# Side-chain substitutions in a minibinder against phytoene synthase

A tryptophan, contacted by aromatic, polar and acidic binder side chains alike, was the most distinctive residue of this largely helical site on *Novosphingobium* phytoene synthase. The starting design was an 84-residue minibinder with three helices. All structures and binding effects described here were computed, not measured.

Target sequence: MIQIRLAWWRDRLLEDSAAWPSSKPVLQCLRAWNGQHKSLVGLVDGWEAAVIGEDGGADLRAARVEAFVALARLLGVSRLDAVREVALQTVDPERRALARHRMPRSMRPLAVLRTFAQRDAAQDKKNRALLDMMRIVRAGMLGW

Starting binder sequence: MAVIRYLRNYYYIYEFLRRLDDDEFDDFNFEADLVLLAMILLSARARRSSSSSSSSDDDDVDDDIRRLIRYFRRRRRRRRRRRR

Folding the sequences together gives this model.
Amino acid sequence: MIQIRLAWWRDRLLEDSAAWPSSKPVLQCLRAWNGQHKSLVGLVDGWEAAVIGEDGGADLRAARVEAFVALARLLGVSRLDAVREVALQTVDPERRALARHRMPRSMRPLAVLRTFAQRDAAQDKKNRALLDMMRIVRAGMLGW
Amino acid sequence: MAVIRYLRNYYYIYEFLRRLDDDEFDDFNFEADLVLLAMILLSARARRSSSSSSSSDDDDVDDDIRRLIRYFRRRRRRRRRRRR
């Protein structure tokens, strides 16, 4: 039951990490959030809405954006508005970016994810491997 | 070498997301969201603390990432078999 599993995750995200079972690797990795994991509860809400299917995934896309912003806040990033825009470009690959935002070193994985999201939206499959590699290296090294 | 370690961690995250894009279950994709966010945080912390190249912290993060990728690959295989 997908909704039962989502309810289980909601309960884990709302409780203290000290109560988490050691048998779940995902929860053990989330200990790095230093108690800030409650900010991720919106992901459960977004996934529930996506499972129902009535909003076309809009709540999930918004929740993913806010999760990246929360991560950036935890990492001390100053330009949270830039993180939000790049996250929006990542979760909606048809969103065309007129302004490019360079991600700080701590958020370079988000720039890489944007590059992959734009690749998946492209209709031209020719030479994707080489261009994708160059774009991935650029995003990882430069943050674009 | 920090750039190469960054690219290796990005490659693990990319492989993880690519496998989730083969999408079979919504709860599997929910765990993927959490793993991605945790991996980015762990990778960023390893960089901040590794000014003197403490190898044990970097190895632990890499091992955790590989363990999680392996875990989700096994779960994906079991779900495909059940559907077949």

Each mutant was made from the running best and compared with it. Its substitutions were carried forward only where stated.

## Helix 1 and the core of helix 2

The mutant carrying p.Val3Tyr and p.Arg8Leu was neither a better nor a poorer predicted binder than the start. In binder helix 1, Tyr3 lay against target Met141 just as valine had, and neither side chain at position 8 made steady contact.

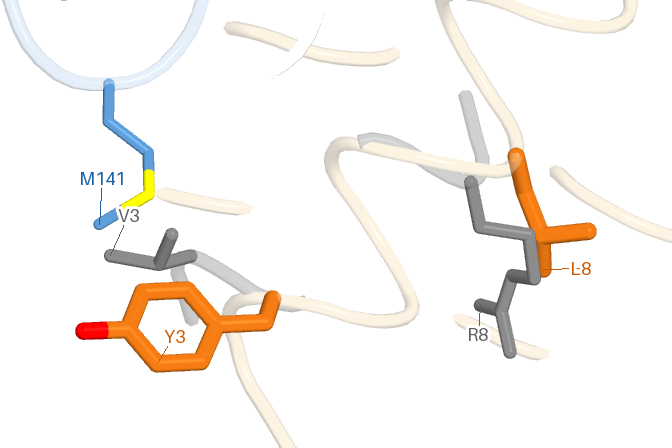
Substitutions p.Val3Tyr and p.Arg8Leu with target Met141, showing old side chains in gray, new ones in orange and target residues in blue. Here and below, any dashes link polar atoms that lie close in one sampled model; a bond that most other predictions lack is treated as absent in the text.

With p.Leu36Gln and p.Ala38Leu, the binder outperformed the start in silico and became the running best. In helix 2, Leu38 extended alanine's contact with target Cys29 to Leu30, plausibly filling nonpolar space. Gln36 kept target Leu113 but gave up Phe68, which binder Ile40 now touched. Binder Val3 lost target Met141. Neither substitution was tested alone.

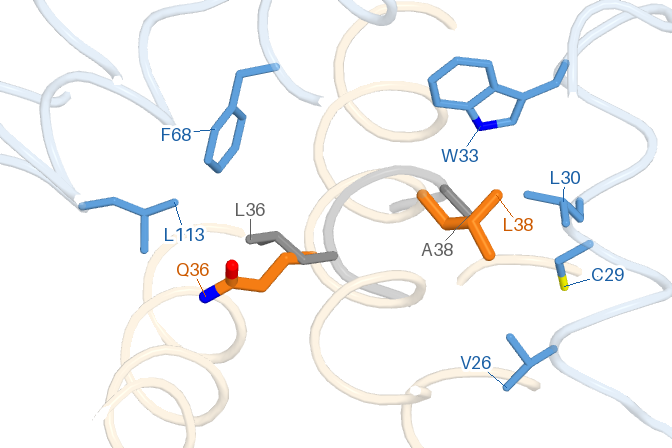
Substitutions p.Ala38Leu and p.Leu36Gln among target Val26, Cys29, Leu30, Trp33, Phe68 and Leu113.

Combining p.Arg8Leu, p.Asp23Pro and p.Asn29Leu left predicted stability about unchanged. Binder position 8 and loop position 23 stayed clear of the target. Leu29 rested on target Trp47 as asparagine had, so a more hydrophobic side chain found no new partner.

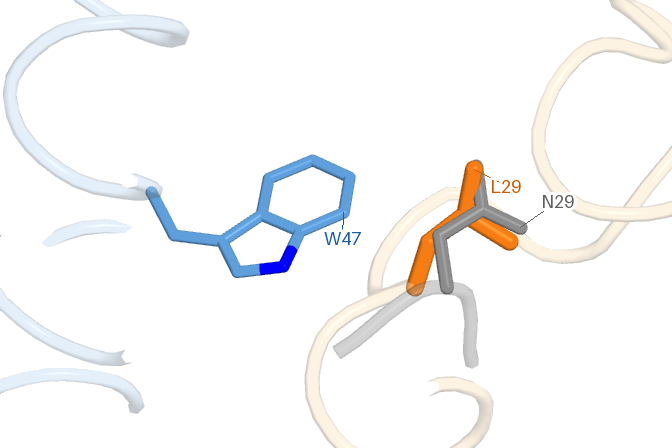
Substitution p.Asn29Leu beside target Trp47.

Substitutions p.Leu41Ala and p.Leu68Ala were predicted to destabilize the complex severely. Binder Leu41 had occupied a pocket of target Ala32, Trp33, Leu71, Leu74 and Leu75, while Leu68 in helix 3 had touched target Cys29. No reliable binding arrangement emerged. Shortening both leucines probably removed too much nonpolar packing.

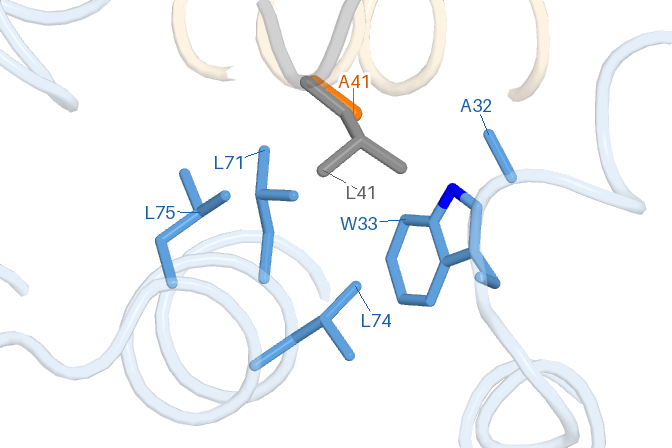
Substitution p.Leu41Ala with target Ala32, Trp33, Leu71, Leu74 and Leu75.

A mutant with p.Arg8Leu, p.Asp23Pro and p.Leu41Thr matched the running best in silico. Binder positions 8 and 23 again made no steady contact. Thr41 gave up leucine's pocket packing but hydrogen-bonded to target Trp33, which may have compensated. Leucine was therefore not indispensable here.

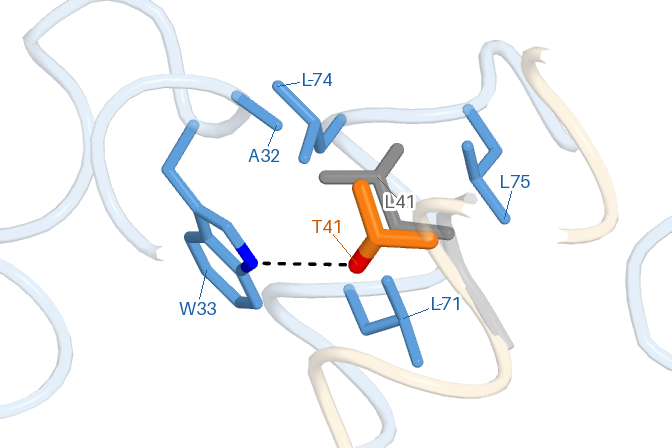
Substitution p.Leu41Thr with target Trp33 and neighboring Ala32, Leu71, Leu74 and Leu75.

## The flanking helices and the loop before helix 2

Predicted binding changed little with p.Ile13Arg and p.Tyr71Phe. Binder Arg13 lost isoleucine's contacts with target Pro109 and Leu113, which seemed dispensable. In helix 3, Phe71 still covered target Pro25 and Val26, suggesting that the ring sufficed without its hydroxyl.

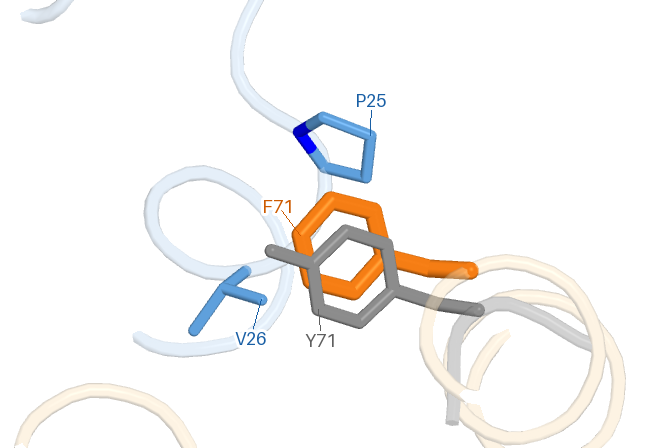
Substitution p.Tyr71Phe beside target Pro25 and Val26.

The p.Phe25Met and p.Phe30Leu mutant was an equivalent predicted binder. In the binder loop, Met25 retained target Trp47 and Val51 but lost Ala50. Leu30 retained target Leu6, Trp9, Leu43 and Trp47 but lost Val44. Aliphatic side chains apparently preserved enough of the rings' hydrophobic packing.

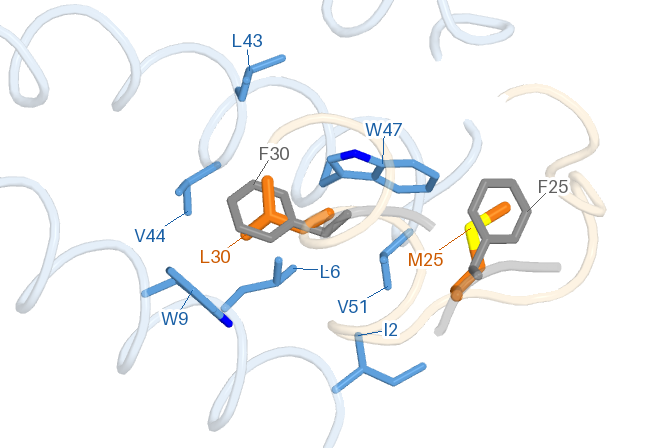
Substitutions p.Phe30Leu and p.Phe25Met among target Leu6, Trp9, Leu43, Val44, Trp47 and Val51.

Together, p.Glu24Asp and p.Phe25Asn had no clear effect in silico. Binder position 24 lost a marginal contact with target Trp47. Asn25 left target Trp47, Ala50 and Val51 and only grazed Ile2, so this loop packing appeared optional.

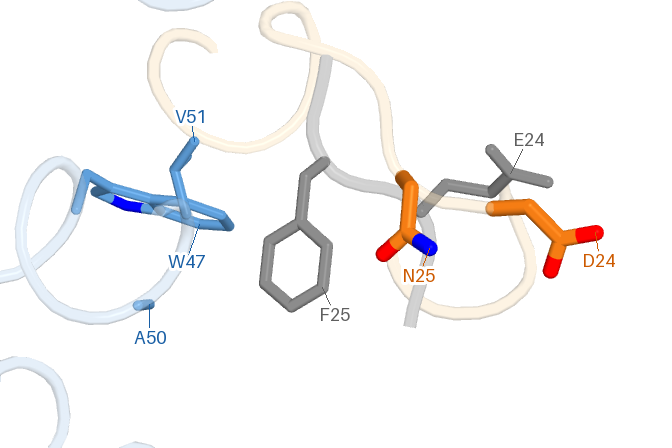
Substitutions p.Phe25Asn and p.Glu24Asp near target Trp47, Ala50 and Val51.

Lengthening two acidic side chains through p.Asp26Glu and p.Asp64Glu was predicted neither to stabilize nor to destabilize the complex. Both kept their charge and their partners: binder position 26 still brushed target Ile2, and position 64 in helix 3 still met target Cys29.

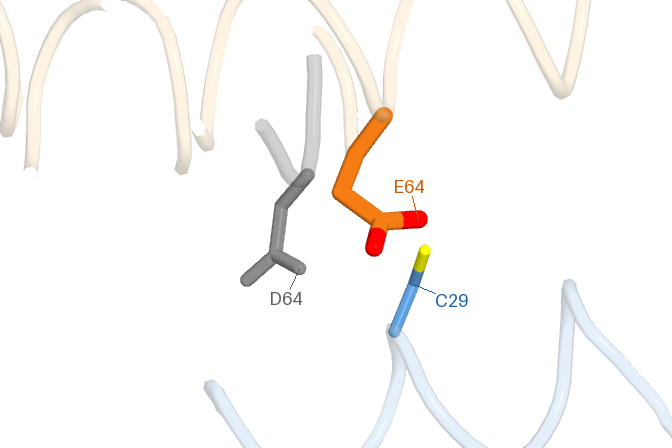
Substitution p.Asp64Glu beside target Cys29.

The mutant bearing p.Leu17Asn and p.Asn29Ser performed about as well in silico as the running best. Binder Asn17 kept target Leu113 but lost Phe116, and Ser29 kept target Trp47. Both positions thus seemed to accept small polar residues.

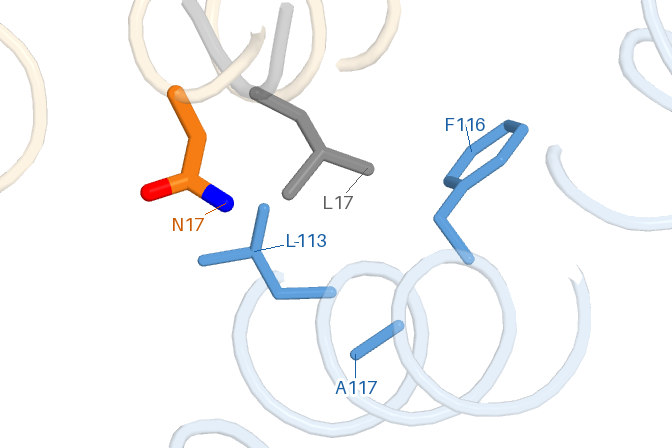
Substitution p.Leu17Asn near target Leu113, Phe116 and Ala117.

Substitutions p.Ile13Gln, p.Asp21Ser and p.Arg47Lys yielded a comparable predicted binder. Binder Gln13 lost target Pro109 and Leu113. Ser21 removed a negative charge near target Asp120, which formed a salt bridge with binder Arg18. Lys47 lost arginine's hydrogen bond to the backbone of target Arg105 and placed a positive charge near that residue. Gains and losses may have canceled.

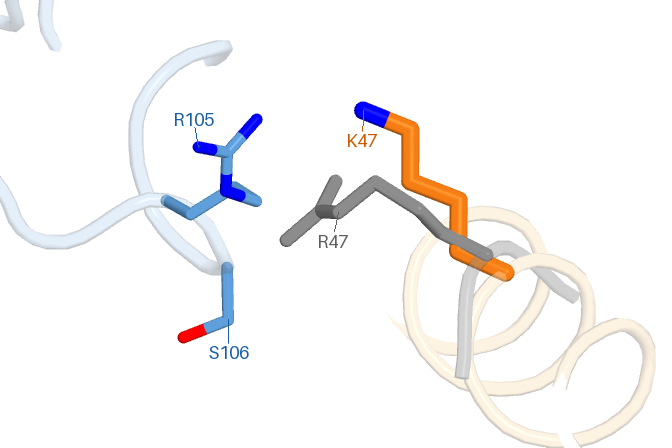
Substitution p.Arg47Lys beside target Arg105 and Ser106.

## The target-facing side of helix 2 and its neighbors

The mutant with p.Tyr10Phe, p.Asp33Asn and p.Leu41Lys underperformed in silico, and its placement on the target was uncertain. Phe10 lacked the hydroxyl available to binder Tyr10 for its hydrogen bond to the backbone of target Gly140. Asn33 lacked the charge behind aspartate's salt bridge with target Arg64. Lys41 introduced a charge where leucine had filled the nonpolar pocket by target Trp33. Any of these could have contributed.

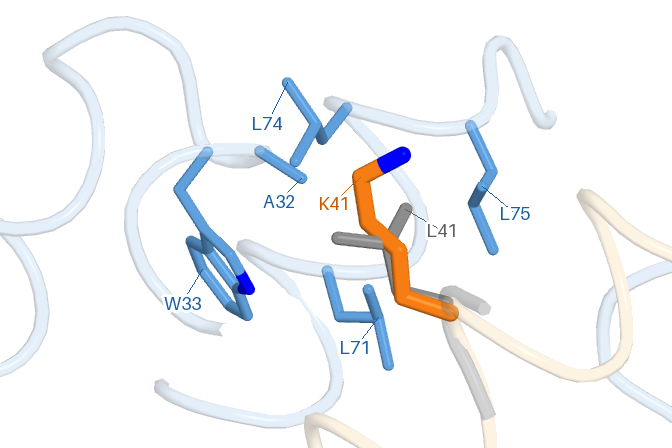
Substitution p.Leu41Lys with target Ala32, Trp33, Leu71, Leu74 and Leu75.

Pairing p.Leu34Met with p.Leu68Tyr gave a poorer predicted binder. Met34 kept target Val26 and reached Leu30 and Leu40, but lost leucine's contact with Trp9. Tyr68 still touched target Cys29. Further away, binder Tyr10 lost target Val112 and Gly140, so the cost may have included a shift of helix 1.

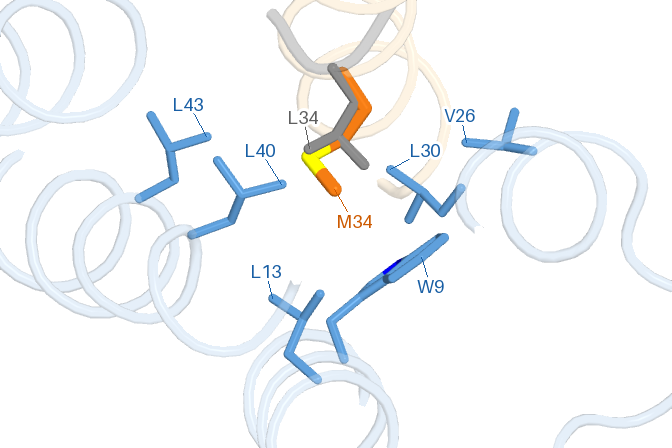
Substitution p.Leu34Met among target Trp9, Leu13, Val26, Leu30, Leu40 and Leu43.

## The loop junction and helix 1

The combination of p.Leu20Tyr, p.Phe25Ile and p.Asp27Glu was predicted to stabilize the complex and became the running best. Binder Glu27 kept aspartate's salt bridge with target Arg5, added one with Lys24 and hydrogen-bonded to Trp9. Tyr20 lost leucine's contact with target Arg64, and Ile25 kept target Trp47 and Val51 but not Ala50. Glutamate's longer reach offered a plausible explanation, although it was not tested separately.

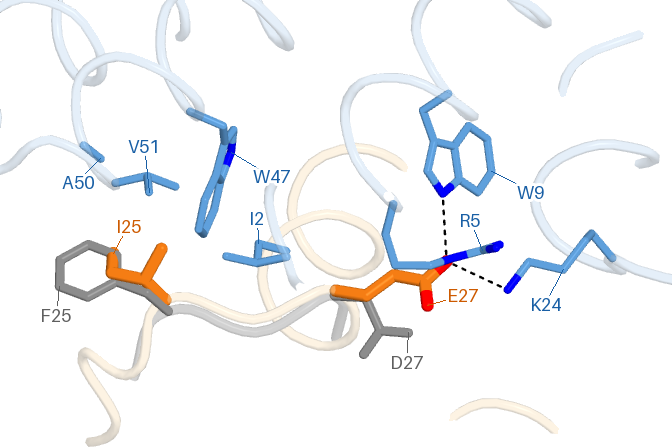
Substitutions p.Phe25Ile and p.Asp27Glu with target Arg5, Trp9, Lys24, Trp47, Ala50 and Val51.

Adding p.Val3Tyr and p.Val35Ile produced a far better predicted binder, which became the running best. Whereas binder Val3 had lacked a steady partner, Tyr3 lay against target Arg108, Pro109 and Gly140 and hydrogen-bonded to the Gly140 backbone. Ile35 retained valine's contact with target Val26. Binder Leu7 also gained target Ile136, and Tyr20 gained target Trp47. Tyrosine at position 3 had brought no gain in the earlier mutant, so any benefit probably depended on the accompanying substitutions.

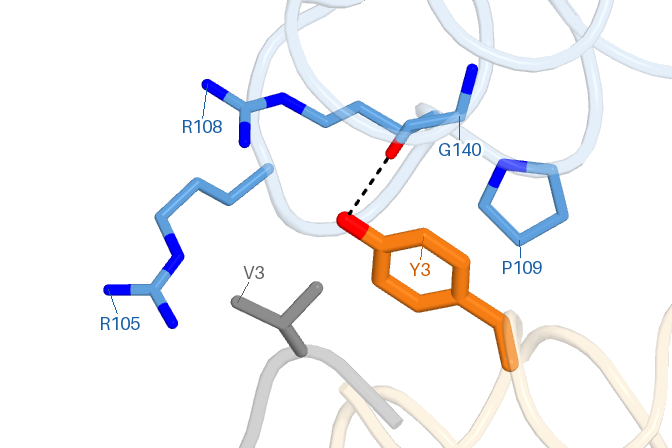
Substitution p.Val3Tyr near target Arg105, Arg108, Pro109 and Gly140, with the old binder superimposed on the new pose.

With p.Asp26Ala and p.Ser49Arg, the binder underperformed by a wide margin in silico. Ala26 packed against target Ile2, which aspartate had only skimmed, and binder position 49 in helix 2 made no steady contact in either form. These local contacts did not explain the result, but binder Tyr3 lost target Arg108 and Pro109, suggesting a wider rearrangement.

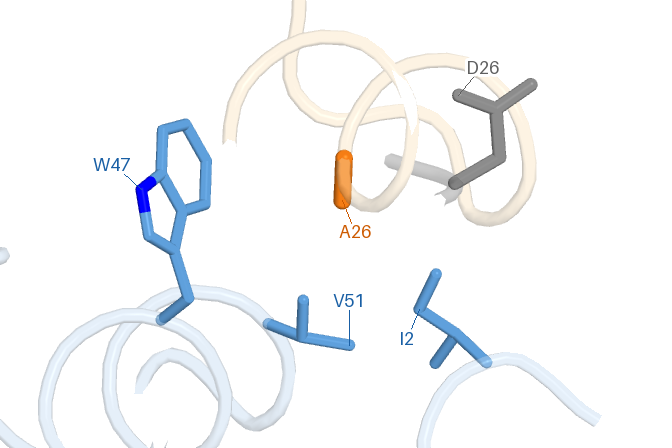
Substitution p.Asp26Ala near target Ile2, Trp47 and Val51.

For p.Tyr10Gln with p.Asp26Ala, a large destabilization was predicted. Binder Gln10 lost tyrosine's contact with target Pro109, and Ala26 made only glancing contacts with target Ile2, Leu6, Trp47 and Val51. Binder Tyr3 again left target Arg108 and Pro109. The recurrence of p.Asp26Ala cast suspicion on it without isolating its effect. Aspartate may have helped shape the start of helix 2.

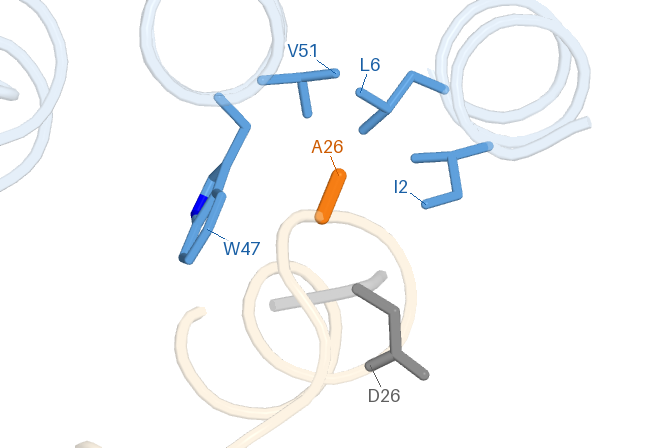
Substitution p.Asp26Ala near target Ile2, Leu6, Trp47 and Val51, with the old binder superimposed on the new pose.

## The whole interface

The best design overall carried p.Val3Tyr, p.Leu20Tyr, p.Phe25Ile, p.Asp27Glu, p.Val35Ile, p.Leu36Gln and p.Ala38Leu. It far outperformed the start in silico, with a confidently modelled interface.

Final binder sequence: MAYIRYLRNYYYIYEFLRRYDDDEIDEFNFEADLIQLLMILLSARARRSSSSSSSSDDDDVDDDIRRLIRYFRRRRRRRRRRRR

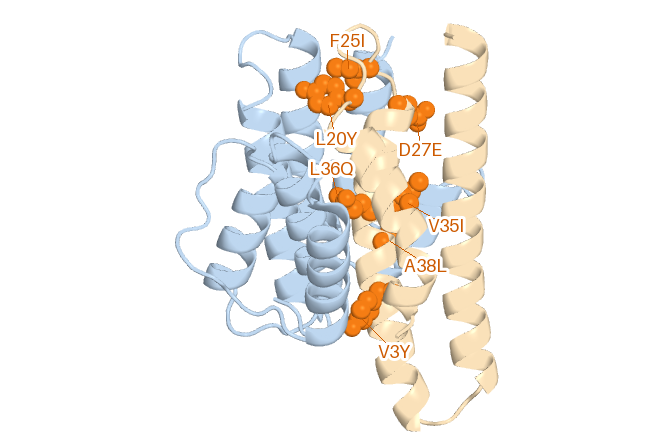
The final complex, with the target in pale blue, the binder in pale orange and side chains differing from the start as orange spheres.

The predictions favored a hydrophobic face on binder helix 2. Phenylalanine or leucine at position 30 fitted between target Trp9 and Trp47, while Leu34, Ile35, Leu37, Leu38, Ile40 and Leu41 covered the nonpolar surface around target Val26, Cys29, Trp33 and Leu71. Binder Leu68 and an aromatic ring at position 71 extended this packing from helix 3.

At the margins, the favored design placed binder Glu27 by target Arg5 and Lys24, and binder Asp33 by target Arg64. Binder Tyr3 and Tyr10 met target Pro109, with Tyr3 also hydrogen-bonding to the target backbone. Binder positions 8, 13, 17, 23, 25 and 29 tolerated changes in chemistry.

The predictions disfavored mutants with alanine or lysine at binder position 41, alanine or tyrosine at 68, alanine at 26, methionine at 34, asparagine at 33, arginine at 49, or a replacement for Tyr10. Each appeared only alongside other substitutions, so these cautions applied most firmly to the combinations tested.